Designing a Small Helical Binder for a Ferredoxin-Type Protein

A lysine near the end of the target chain stands out among oily neighbours, offering both a positive tip and a long hydrocarbon stem. The target is a 4Fe-4S ferredoxin-type domain-containing protein from Gammaproteobacteria, possibly a single domain of it. All structures and binding effects here are computed predictions, not laboratory measurements.

Target sequence: MYFEKLNSLYSEKCVYCGMCLEHCPTYAVTKNESESPRGRISLISALNNGDLEVNIRSLTHINNCVLCLSCQKTCPANVNFQNIMETFRNKNFKNLSHKTKISLFINKVHMILKITFHKIKLL

Starting 64-residue binder: DEKEIVIKHAILFIIKLILSPEEEKQDLYSSIAINILDTLIDYKKGKISEKEAIKIIEELIKKL

The predicted pose of the binder on its target:
Amino acid sequence: MYFEKLNSLYSEKCVYCGMCLEHCPTYAVTKNESESPRGRISLISALNNGDLEVNIRSLTHINNCVLCLSCQKTCPANVNFQNIMETFRNKNFKNLSHKTKISLFINKVHMILKITFHKIKLL
Amino acid sequence: DEKEIVIKHAILFIIKLILSPEEEKQDLYSSIAINILDTLIDYKKGKISEKEAIKIIEELIKKL
């Protein structure tokens, strides 16, 4: 309860301005809002508030973030994106089934490869 | 052509980082790899000097 309230306070600083989008590697290759920093903040807020039940799609989007923190560096509202992500993952990822953990891992490796090849093409 | 050799070795190192995922280090290795790629892109575009790029990459590698 206490950590959930603290995490909610960080999420409330986000004004959804979109400055983070151009710096996010997962958003760059997918153009999917749920694969963006502000989209992940929105998912975490909904999951923490109980407005959305924990589900594999939401966990996949949250897990796909590689925590490069390019978004946090450019955020005009000084949202502590790292704290939001790490707090949520620490609470919600430790008790997942082996099947779920494997699925999240495979999806993340695939996303990382997409980002890598996208950037190699720019060299 | 020394530039091309350095870039090729950097790419091979990046691929090795990505393909060696201990689950616990996946975010660390991936973020370092992505940041090295972004540094090389900025160098190629002329946004930073070779000296600046090397310094940034050396700092990133120290995190391993």

That lysine is Lys119. At the start, the binder's second helix surrounds it with Ile34, Leu37, Asp38 and Ile41, while binder Asp27 pairs with target Arg89 and Lys108. The first helix lies against target Ile112, Thr116, Ile120 and Leu123. Each round makes replacements in the baseline, the best binder so far.

1. Is Ile18→Glu tolerated without loss of affinity? No, predicted affinity falls sharply, and the baseline stands. On the binder's first helix, Ile18 rests against target Ile112 and Thr116, whereas the glutamate variant has no reliable placement. Burying a charge on this largely nonpolar surface is probably costly.

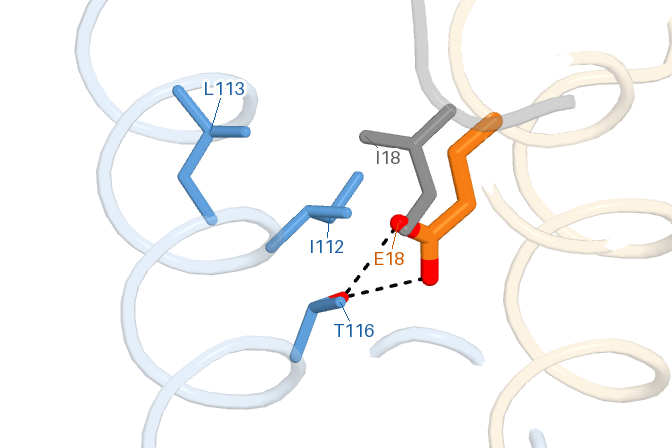
Ile18→Glu beside target Ile112, Leu113 and Thr116, with the old side chain gray, the new one orange and target residues blue. Throughout, dashed lines are the polar contacts of just the one model drawn; the discussion ignores those that don't recur across predictions.

2. Does the binder attach better after Leu17→Met? Yes, it is predicted to, and this becomes the baseline. Leu17, on the first helix, has no lasting contact, but methionine reaches target Val109 and Ile112, plausibly because it is longer and more flexible. Binder Glu23 also gains a salt bridge to target Arg89, and binder Leu40 meets target Leu123.

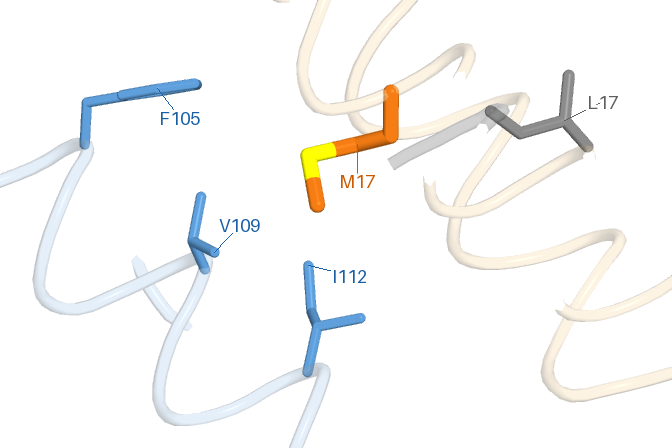
Leu17→Met near target Phe105, Val109 and Ile112, with the two designs superimposed.

3. Is His9→Gln + Leu12→Tyr + Asp27→Asn + Ala33→Leu likely to make the binder stickier? Yes, it is expected to be stickier, and all four carry forward. Binder position 27 stays against target Val66 but trades its salt bridges for a hydrogen bond to Lys108. Positions 9 and 12 remain off the interface, and Leu33 only grazes target Thr116. Binder Lys3, Val6 and Ile14 gain contact with target Ile120, Leu123 and Leu113 respectively, while binder Ile7 and Leu40 leave Leu123. No single replacement can take the credit.

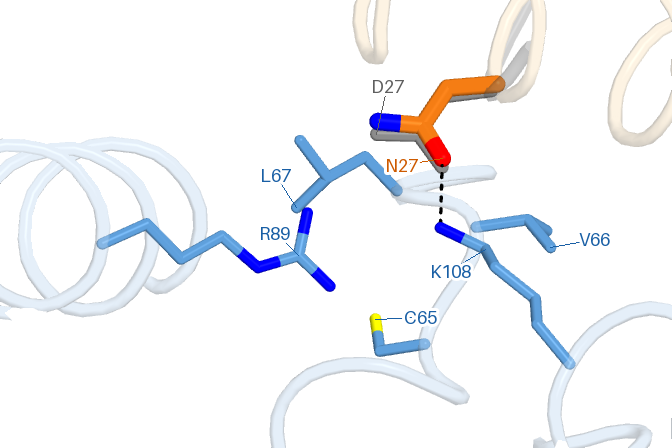
Asp27→Asn among target Val66, Leu67, Arg89 and Lys108.

4. Is Lys3→Arg + Ile7→Leu + Met17→Arg + Asp38→Asn favourable or unfavourable for binding? Strongly unfavourable in the prediction, so none is kept. In the baseline, binder Lys3 and Ile7 touch target Ile120, Met17 covers target Val109 and Ile112, and Asp38 pairs with target Lys119. The variant cannot be placed with confidence. A charge at 17 and a missing charge at 38 are both suspects, but their effects cannot be separated.

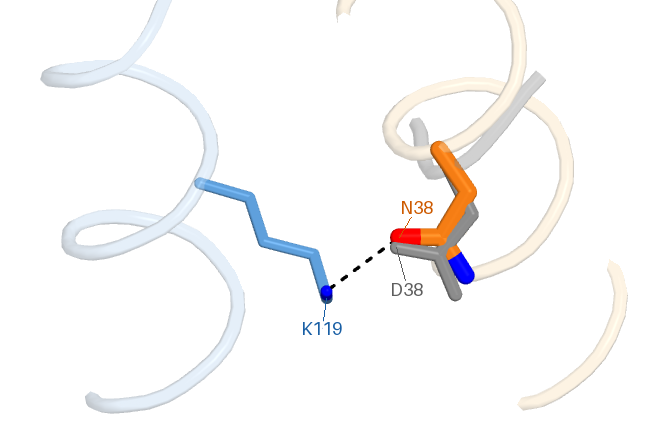
Asp38→Asn beside target Lys119.

5. Does Ala10→Asn + Asp38→Trp improve or worsen binding? It greatly worsens predicted binding, and both are dropped. Binder Ala10, on the first helix, just brushes target Thr116 and Ile120, so asparagine may crowd that space, and tryptophan cannot form Asp38's salt bridge to target Lys119. With no dependable bound structure, either could be responsible.

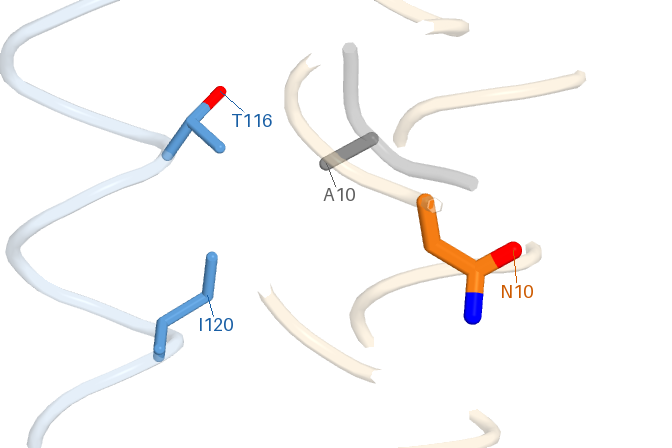
Ala10→Asn near target Thr116 and Ile120, with the two designs superimposed.

6. Is Ser30→Gly + Ile32→Thr tolerated without loss of affinity? Yes, and computed affinity even improves, giving a new baseline. On the second helix, Ser30 presses against target Val66 and Ile112, while glycine only skims Val66. Position 32 has no steady contact either way. Binder Met17 gains target Lys108 and binder Ser31 gains Val66, although Ile34 leaves target Lys119. Glycine usually destabilises a helix, but here it may let the surfaces settle closer. Thr32 could also contribute.

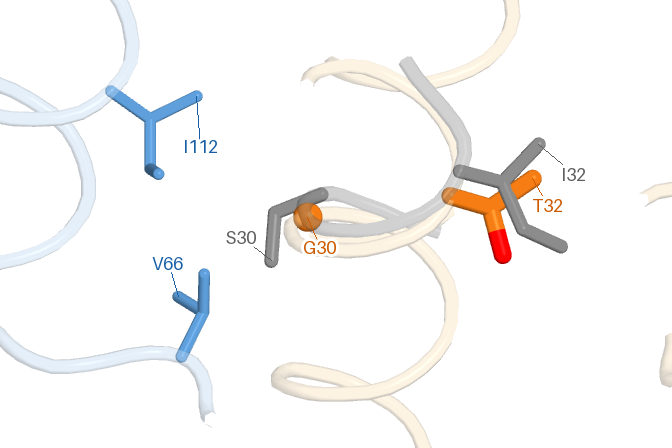
Ser30→Gly + Ile32→Thr, shown with target Val66 and Ile112.

7. Would you say the binder attaches better after Asn27→Glu? No, it is modelled as attaching less well, so Asn27 stays. Glutamate forms salt bridges with target Arg89 and Lys108 but gives up Val66. Meanwhile binder Glu23, Met17 and Ser31 lose target Arg89, Lys108 and Val66 respectively. The new charge pairs apparently do not repay what they displace.

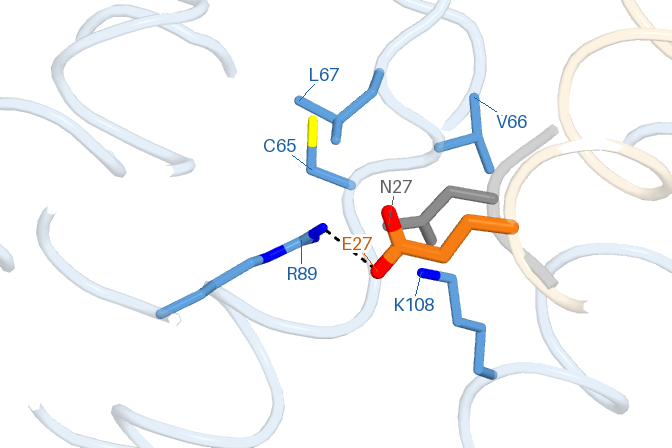
Asn27→Glu among target Val66, Arg89 and Lys108.

8. Is Leu37→Lys likely to make the binder stickier? No, it is predicted to be far less sticky, and leucine remains. Binder Leu37 nestles against target Thr116 and Lys119, and the variant finds no convincing fit. The likely trouble is a partly buried positive charge next to another one.

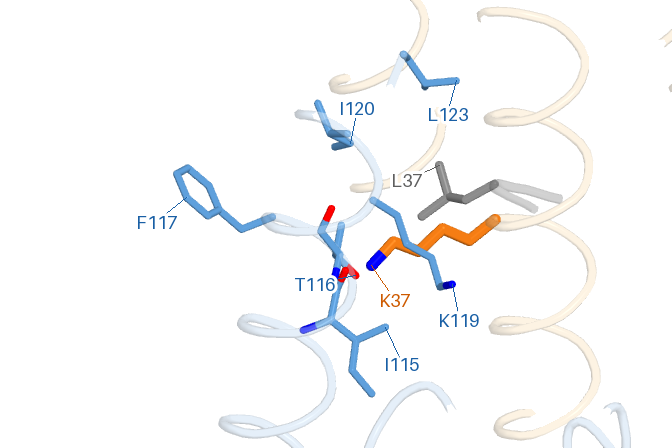
Leu37→Lys near target Thr116, Lys119 and Ile120, with the two designs superimposed.

9. Would you call Asn35→Gln + Asp38→Pro favourable or unfavourable? Very unfavourable for computed binding, so the baseline holds. Binder position 35 changes little, brushing target Cys68 and Ser70 before and only Cys68 after. Pro38 loses the salt bridge to target Lys119, and further along, binder Ile41 and Lys44 release target Leu122 and Leu123 respectively. Proline lacks the backbone hydrogen that helices rely on and may distort this stretch, though it is not tested alone.

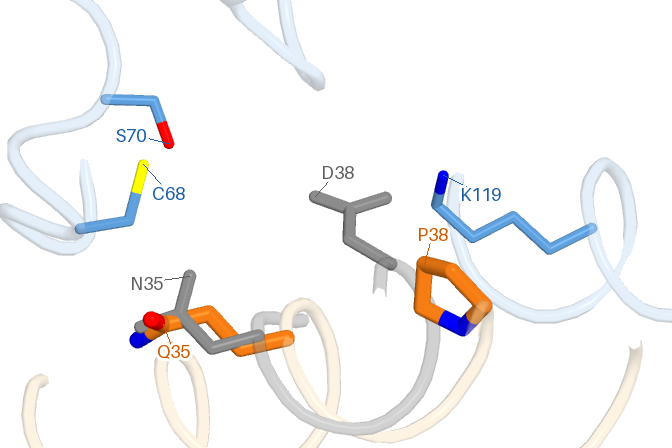
Asn35→Gln + Asp38→Pro with target Cys68, Ser70 and Lys119.

10. Can you tell whether Asn35→Val improves or worsens binding? Neither; the prediction looks neutral, and the baseline keeps asparagine. Both side chains merely graze target Cys68, which suggests a peripheral position. A faint touch on target Ser70 disappears, as does binder Lys3's contact with target Leu123, at no evident cost.

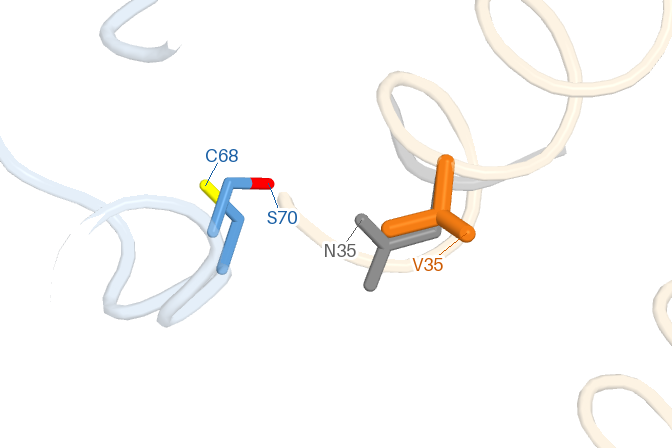
Asn35→Val beside target Cys68 and Ser70.

11. Is Gln26→Met tolerated without loss of affinity? Yes, with predicted affinity about unchanged, though it is not carried forward. Early in the second helix, Gln26 leans on target Phe105, and methionine adds Lys108. Binder Pro21 and Glu23 also settle against target Phe105 and Arg89 respectively. The contacts do not explain why this brings no gain.

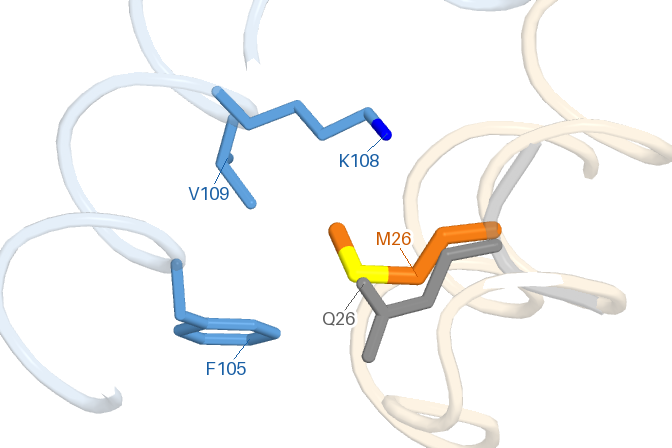
Gln26→Met near target Phe105, Lys108 and Val109.

12. After Ile18→Arg, does the binder attach better? No, it is expected to attach far less well, and isoleucine stays. In this baseline, Ile18 lies against target Phe105 and Val109. Arginine keeps only Phe105, and neighbouring binder Met17 also loses Val109. Together with round 1, this suggests that the position suits neither charge.

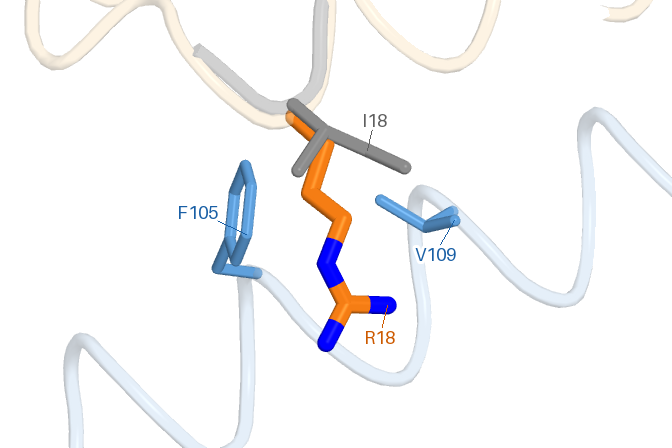
Ile18→Arg beside target Phe105 and Val109.

13. Is Lys3→Glu + Ile34→Val likely to give a stickier binder? No, it is modelled as less sticky, and both are set aside. Binder Lys3 lies along target Ile120 and Leu123, presumably using its hydrocarbon stem, whereas glutamate holds neither. The shorter Val34 retains target Pro25 and Cys68 but no longer reaches Ile115. Either loss could matter.

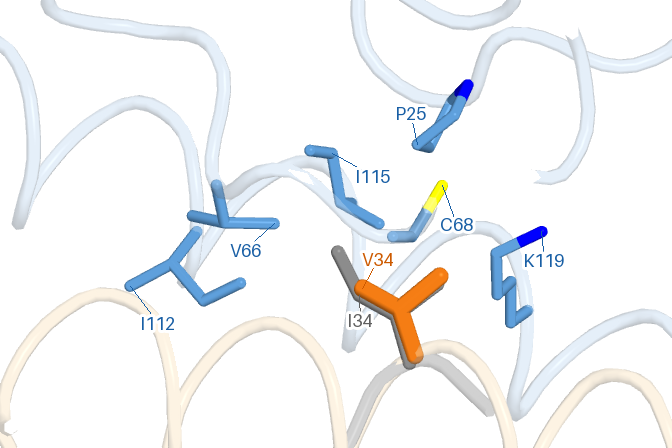
Ile34→Val among target Pro25, Cys68 and Ile115.

14. Is Val6→Arg favourable or unfavourable for binding? Unfavourable, as predicted here, so valine remains. Both side chains reach target Leu123 from the first helix, but binder Lys3 loses that leucine and binder Met17 loses target Lys108. The bulky, charged arginine may nudge the helix out of position.

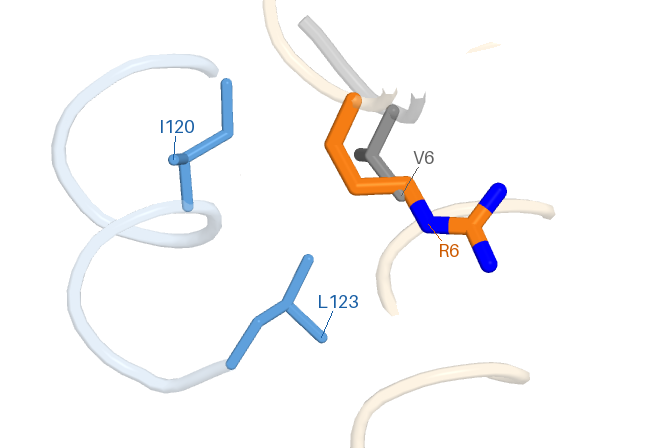
Val6→Arg beside target Ile120 and Leu123.

15. Does Ile34→Met improve or worsen binding? It worsens computed binding, and the baseline is unchanged. Binder Ile34 spans target Pro25, Cys68 and Ile115, while methionine keeps Ile115 and exchanges the others for Lys119. Binder Asp38 no longer rests against that lysine, and Met17 loses target Lys108. Shape seems to matter here as well as oiliness.

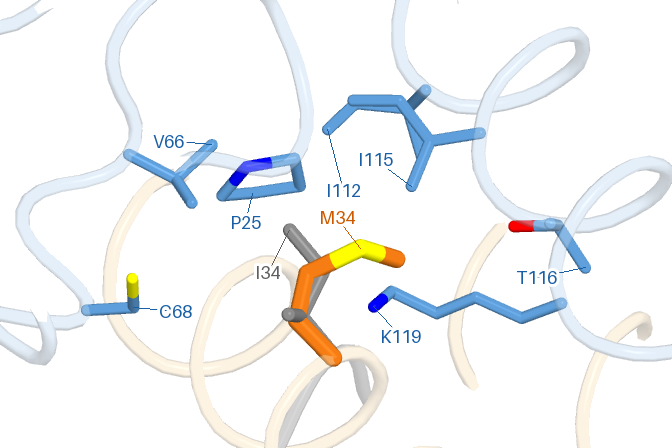
Ile34→Met among target Pro25, Cys68, Ile115 and Lys119.

16. Is Met17→Leu + Gln26→Glu + Asn27→Asp + Gly30→Ser tolerated without loss of affinity? No, predicted affinity drops steeply, and none is kept. Binder Leu17 only skims target Phe105, Val109 and Ile112, and Glu26 shifts from target Phe105 to Lys108. Binder Asp27 bridges to target Arg89 and Lys108, and Ser30 regains target Ile112. Although binder Val6 and Ile34 add contacts, its Lys3, Ile18 and Glu23 lose target Ile120, Val109 and Arg89 respectively. Undoing round 2 probably contributes, but the blame cannot be divided.

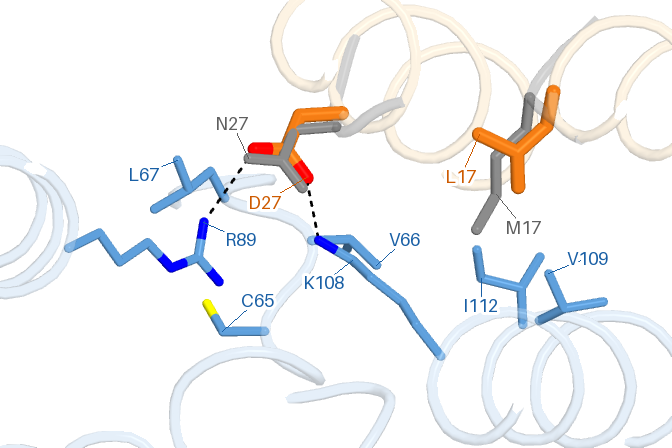
Met17→Leu + Asn27→Asp with target Val66, Arg89, Lys108, Val109 and Ile112.

The best design is the baseline from round 6, carrying His9→Gln + Leu12→Tyr + Leu17→Met + Asp27→Asn + Ser30→Gly + Ile32→Thr + Ala33→Leu. It is predicted to bind far better than the start, through a confidently modelled interface.

Final binder: DEKEIVIKQAIYFIIKMILSPEEEKQNLYGSTLINILDTLIDYKKGKISEKEAIKIIEELIKKL

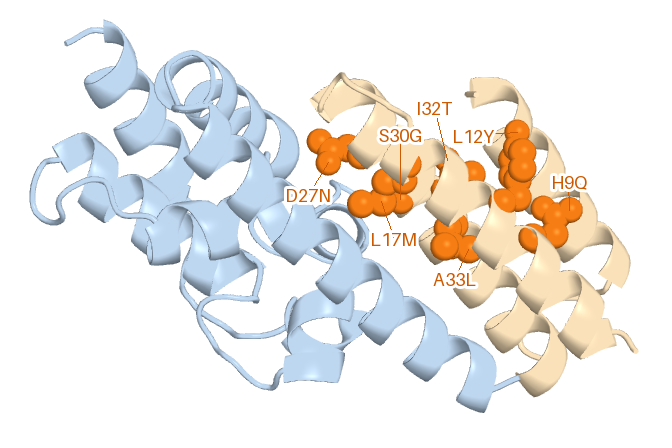
The whole final complex, with the target pale blue, the binder pale orange and side chains that differ from the start as orange spheres.

So what does this target want? The predictions favour nonpolar side chains along its helix from Phe105 to Leu122. On the binder, that means methionine at 17 against target Val109 and Ile112, isoleucine at 18 against Phe105 and Val109, and leucine at 37 against Thr116 and Lys119. At 34 they prefer isoleucine, which links target Pro25, Cys68 and Ile115. Binder Lys3, Val6, Ile41 and Lys44 gather around the target's terminal Leu123.

Around this core, the favoured design pairs binder Glu23 with target Arg89, neutral Asn27 with target Lys108, and Asp38 with target Lys119. Every variant lacking Asp38 fares far worse, though always alongside other replacements, and the support for glycine at 30 likewise comes from a combined change. Positions 26 and 35 allow some latitude. The predictions argue against charges at 18 or 37, arginine at 6, glutamate at 27, methionine at 34 and, probably, proline within the second helix.